# Minibinder variants against a Bacteroidales phosphoesterase

Target, a phosphoesterase from Bacteroidales: MIKIGILSDTHCTFDDPLKRFFAEVDELWHAGDIGSYECAREIAAFKPLLAVHGNCDDHLVRLEYKKFNSFDCEGIRVLITHIGYDPQAKLNLTQINPTIFVCGHTHILKVHNYNGILCINPGAAGIGRQIVRTAIRLTIDGEKIDNLEVLEI

Starting binder: QSSFLSEAASVALNRLFDLGRNFKSLLKSGEFLYSFNLKENTETLRWVFDKDKDKDKDKDKDKDKSFEFGGWRITVDKDGITLERRLN

All structures and binding outcomes here are computed predictions, untested by experiment.

## 1. L5->I/F36->E

My read on L5->I/F36->E: probably a large loss in affinity. In the starting binder, L5 rests against target L118 and makes a backbone hydrogen bond to N113, while strand residue F36 pairs backbones with target L148. The variant has no reliable docked model. Glutamate may be poorly suited beside that leucine, but either edit could be responsible. The start remains the running best.

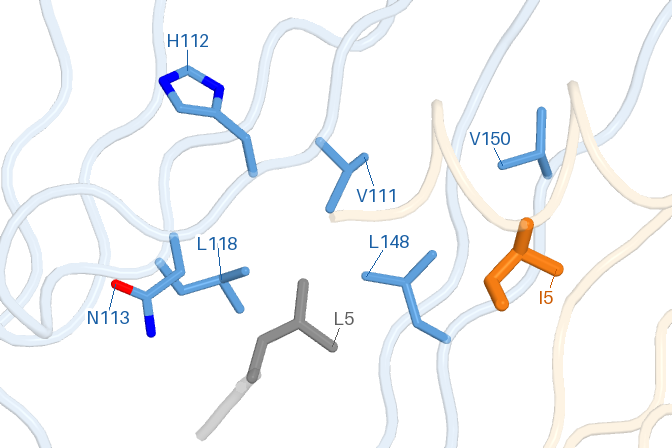
L5->I overlaid on the earlier pose near target N113 and L118, with the old side chain gray, the new one orange and target residues blue. The close-ups each come from a single predicted structure, whose polar contacts are dashed; only those that persist from model to model count as bonds in the text.

## 2. S35->R/F36->I

If S35->R/F36->I is introduced, binding is predicted to improve greatly. Binder S35 simply touches target E149, whereas the longer, positive arginine forms a salt bridge with it and reaches N147. I36 keeps the backbone bond to target L148. The charge pair is the likeliest explanation, though it is not tested alone. This variant becomes the running best.

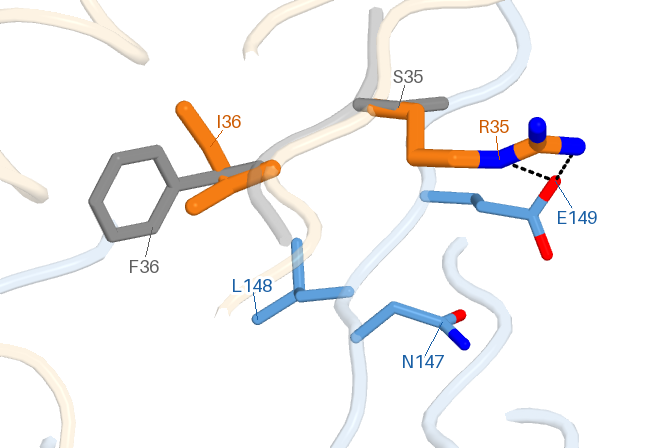
S35->R/F36->I beside target N147, L148 and E149.

## 3. K24->Q/E31->R

Here's what K24->Q/E31->R does in the model: it sharply lowers affinity. Helix residue K24 gives up a hydrogen bond to the backbone of target I153, and glutamine lies against V132 instead. Strand residue 31 loses its salt bridge with target R20, which arginine may repel. Binder F17 and L33 also lose contact with target V150 and F21, respectively. Variant 2 stays the running best.

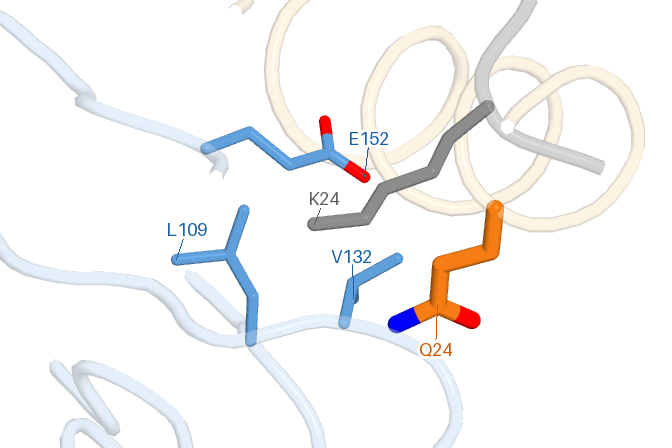
K24->Q near target L109, V132 and E152, with the old binder overlaid on the new pose.

## 4. R35->P/L38->P

Predicted affinity following R35->P/L38->P turns out much lower, and the binder finds no dependable placement. The edits remove R35's salt bridge to target E149 and loop residue L38's side chain from target I145. Proline also lacks a backbone NH and fits strands poorly, so it plausibly disrupts the pairing that runs through to target D146. Neither edit is kept.

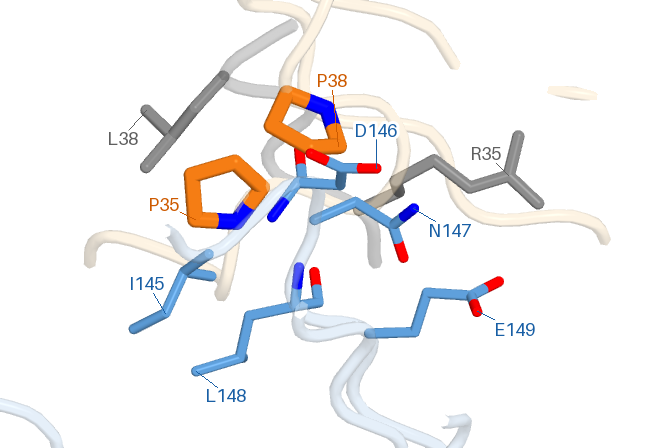
R35->P/L38->P overlaid on the earlier pose along target I145 to E149.

## 5. F17->D/R35->E

For F17->D/R35->E against this target, the prediction is strongly unfavorable. Helix residue F17 normally covers target L109 and V150, a greasy surface ill suited to aspartate. Glutamate at binder position 35 would face the equally negative target E149. Either mismatch could explain why no convincing complex emerges. Variant 2 carries on.

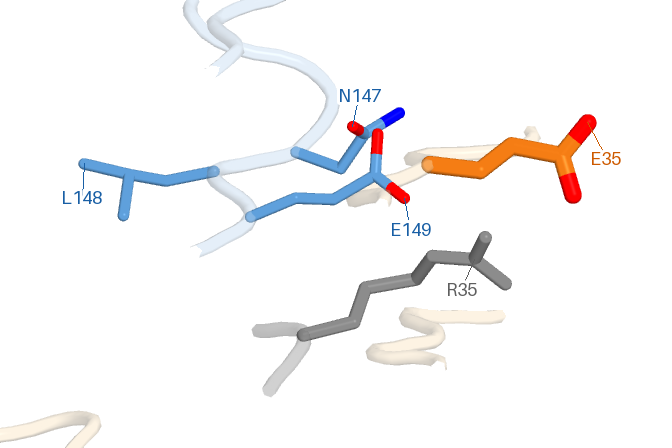
R35->E overlaid on the earlier pose beside target N147, L148 and E149.

## 6. L5->F/F32->S

My read on L5->F/F32->S: probably a gain in affinity. Where binder L5 reaches target L118, phenylalanine also covers V111, I145 and L148, and the backbone bond to N113 survives. S32 pairs backbones with target E152 just as F32 does. Fuller coverage of the hydrophobic patch seems the likely source of the gain, although the edits come together. This is the new running best.

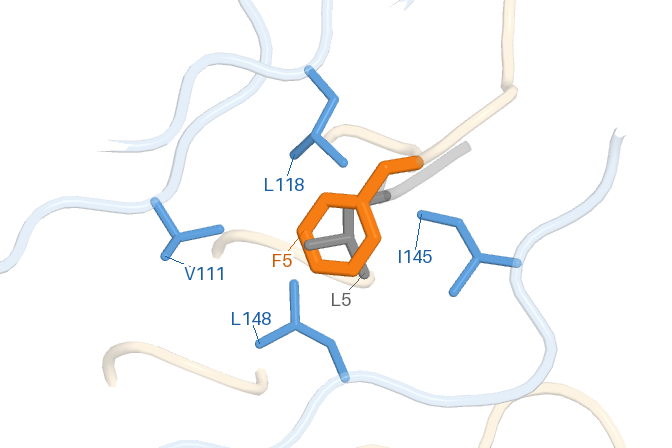
L5->F among target V111, L118, I145 and L148.

## 7. F4->R/R35->F

With F4->R/R35->F introduced, binding is expected to weaken severely, and the model settles on no trustworthy arrangement. Loop residue F4 sits in a largely nonpolar site that includes target I76, I100, L118 and I145, where arginine's charge would be costly to bury. Phenylalanine at binder position 35 escapes the nearby positive charge of target R137 but forfeits the E149 salt bridge. Variant 6 stays the running best.

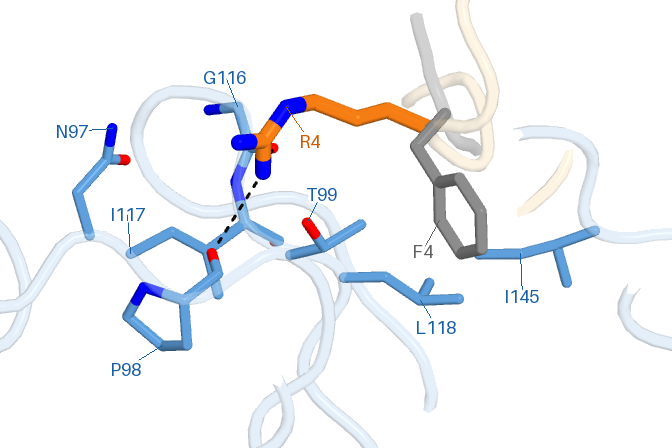
F4->R near target T99, L118 and I145.

## 8. N37->Y/K39->N

Here's what N37->Y/K39->N does to predicted affinity: it lowers it steeply. Binder N37 lies against target N147, and K39 meets D146 through both packing and a backbone bond. Tyrosine may crowd this end of the strand, and asparagine removes a positive charge beside an aspartate. Without a credible complex, the cause stays uncertain. Both edits are dropped.

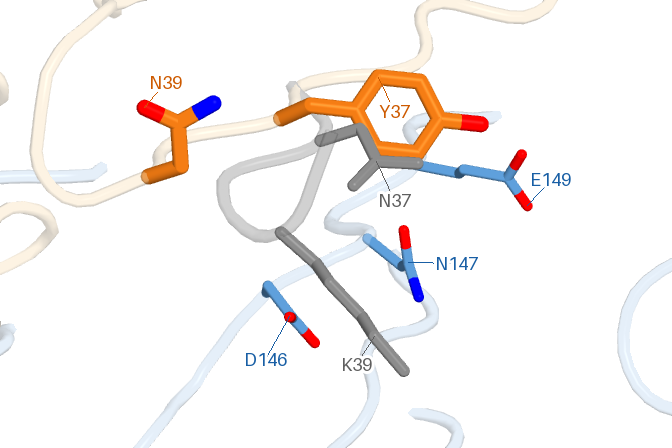
N37->Y/K39->N beside target D146, N147 and E149.

## 9. E7->A/S32->Y

Computed affinity following E7->A/S32->Y turns out about the same. Helix position 7 only grazes target N113 with either side chain. Y32 keeps the backbone bond to target E152, as serine and phenylalanine do, suggesting that side-chain identity matters little there. Variant 6 remains the running best.

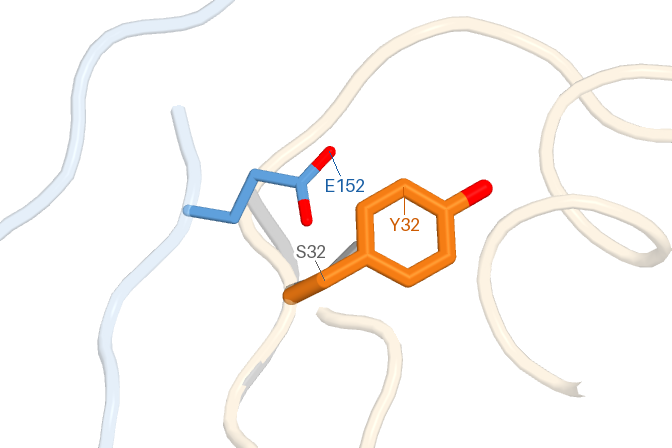
S32->Y beside target E152.

## 10. E7->D/L38->R

E7->D/L38->R is modelled as highly unfavorable for this target, with no well-defined binding mode. Binder E7 has only a glancing contact with target N113, and alanine appears tolerated there. Suspicion therefore falls more on L38->R, which puts a charge where leucine meets the hydrophobic target I145, though aspartate could also destabilize the binder's helix. The running best is unchanged.

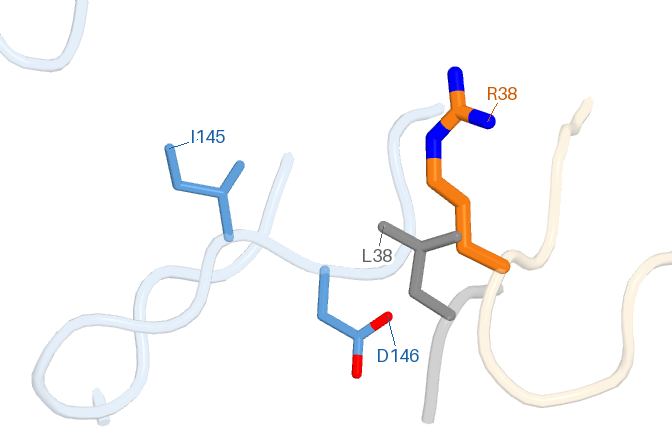
L38->R beside target I145 and D146.

## 11. A9->N/S29->P

My read on A9->N/S29->P: probably a gain in affinity. Neither helix position 9 nor loop position 29 makes lasting contact with the target, before or after. Binder S10 switches its hydrogen bond from the backbone of target V111 to that of N113, but it does so in variant 9 without benefit. The contacts leave the gain unexplained; proline might stiffen the loop. This variant becomes the running best.

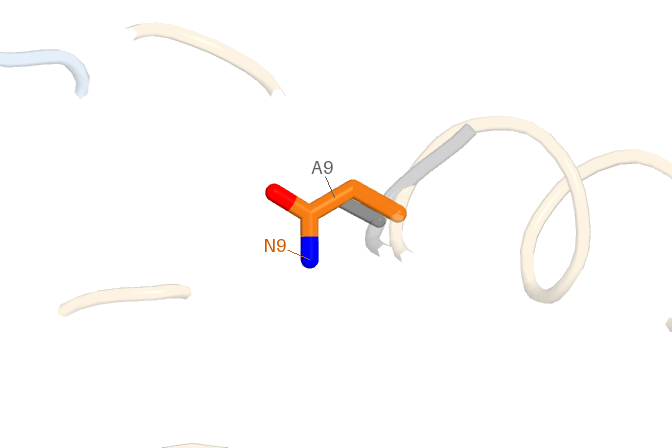
A9->N, with no target residue close enough to be drawn.

## 12. S10->I/K28->G

If S10->I/K28->G is introduced, binding is predicted to stay about the same. Helix position 10 trades its hydrogen bond to the backbone of target N113 for packing against V111 and H112, apparently an even exchange. Loop position 28 has no persistent target contact as lysine or glycine. Variant 11 stays the running best.

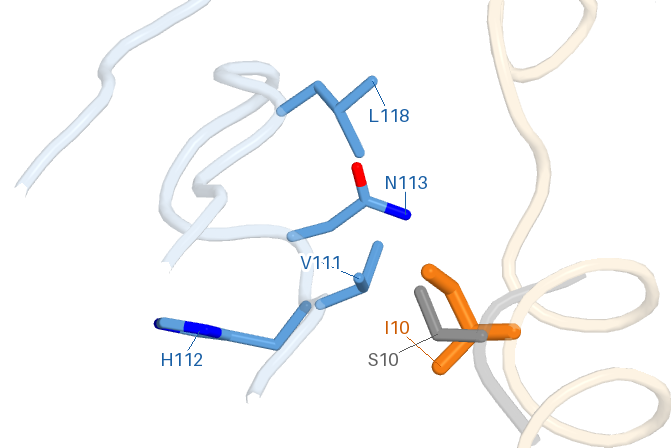
S10->I near target V111, H112, N113 and L118.

## 13. E31->I/I36->L

Here's what E31->I/I36->L does in the model: it leaves affinity essentially unchanged. Binder I31 loses the salt bridge to target R20 but still rests on L151, and L36 preserves the backbone bond to L148. The R20 bridge thus looks dispensable, so its loss alone is unlikely to explain variant 3. Neither edit is carried forward.

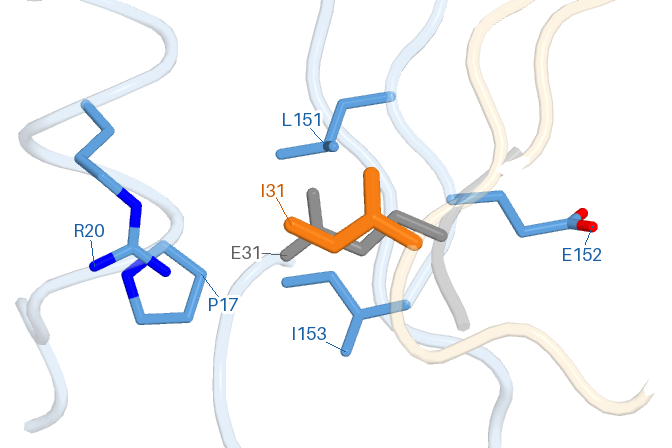
E31->I near target P17, R20 and L151.

## 14. F4->W/S6->R

Predicted affinity following F4->W/S6->R turns out far lower, and the binder's position on the target is unresolved. Tryptophan is aromatic but may be too large for F4's site among target T99, I100, L118 and I145. Binder S6 only brushes target N113, yet a bulky arginine there could also interfere. Variant 11 continues as the running best.

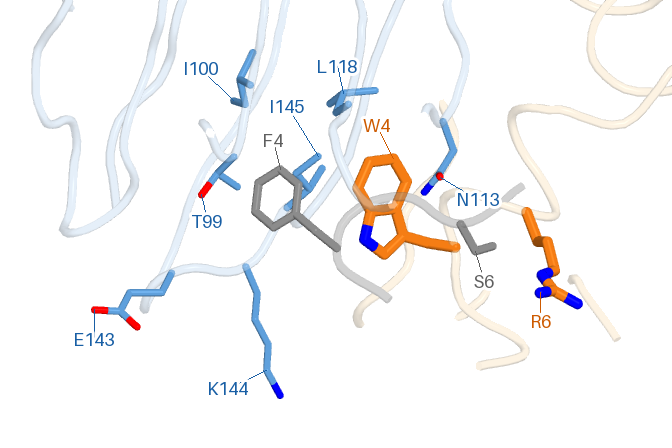
F4->W/S6->R overlaid on the earlier pose near target I100, N113, L118 and I145.

## 15. P29->K/R35->S

For P29->K/R35->S against this target, the prediction is unfavorable. Binder S35 hydrogen-bonds to target N147 but gives up the E149 salt bridge, and binder N37 loses its contact with N147. Position 29 still has no regular target partner. The result fits a useful role for R35, though losing the proline may contribute. Both edits are discarded.

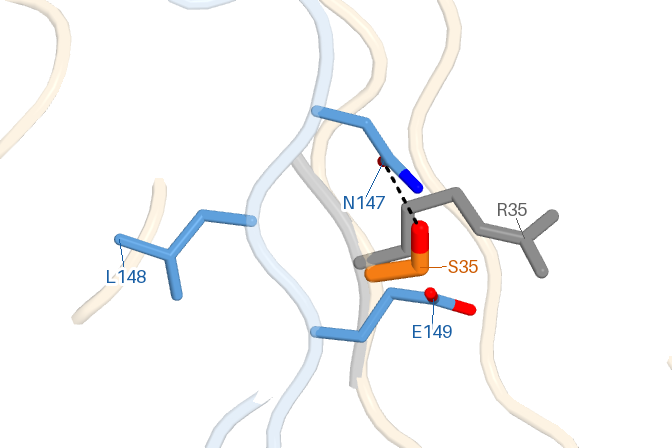
R35->S beside target N147, L148 and E149.

## What the predictions favor

Variant 11 is the best overall. It carries L5->F/A9->N/S29->P/F32->S/S35->R/F36->I and is predicted to bind far better than the start, with a confidently modelled interface.

Final binder: QSSFFSEANSVALNRLFDLGRNFKSLLKPGESLYRINLKENTETLRWVFDKDKDKDKDKDKDKDKSFEFGGWRITVDKDGITLERRLN

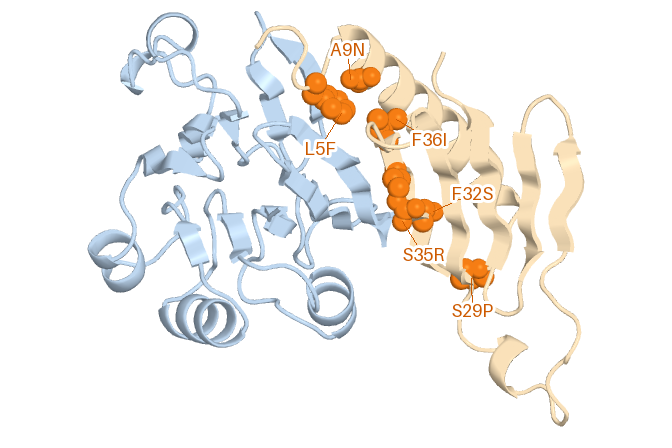
The whole final complex, with the target pale blue, the binder pale orange and side chains that differ from the start as orange spheres.

The predictions favor a binder that pairs its strand and the following loop, positions 32 to 39, with the target backbone at E152, V150, L148 and D146. Along that stretch they favor arginine at 35 facing target E149, a hydrophobic residue at 36, and leucine at 38 against target I145, with N37 and K39 retained. Phenylalanines at binder positions 4 and 5 cover the nonpolar region around target L118 and I145, while F17 covers target L109 and V150. Binder positions 10 and 32 accept both small polar and larger side chains.

The changes to avoid, with the caveat that each comes paired with another edit, are prolines in the pairing segment, charges at binder positions 4, 17, 36 and 38, tryptophan at 4, arginine at 31 near target R20, and replacement of R35.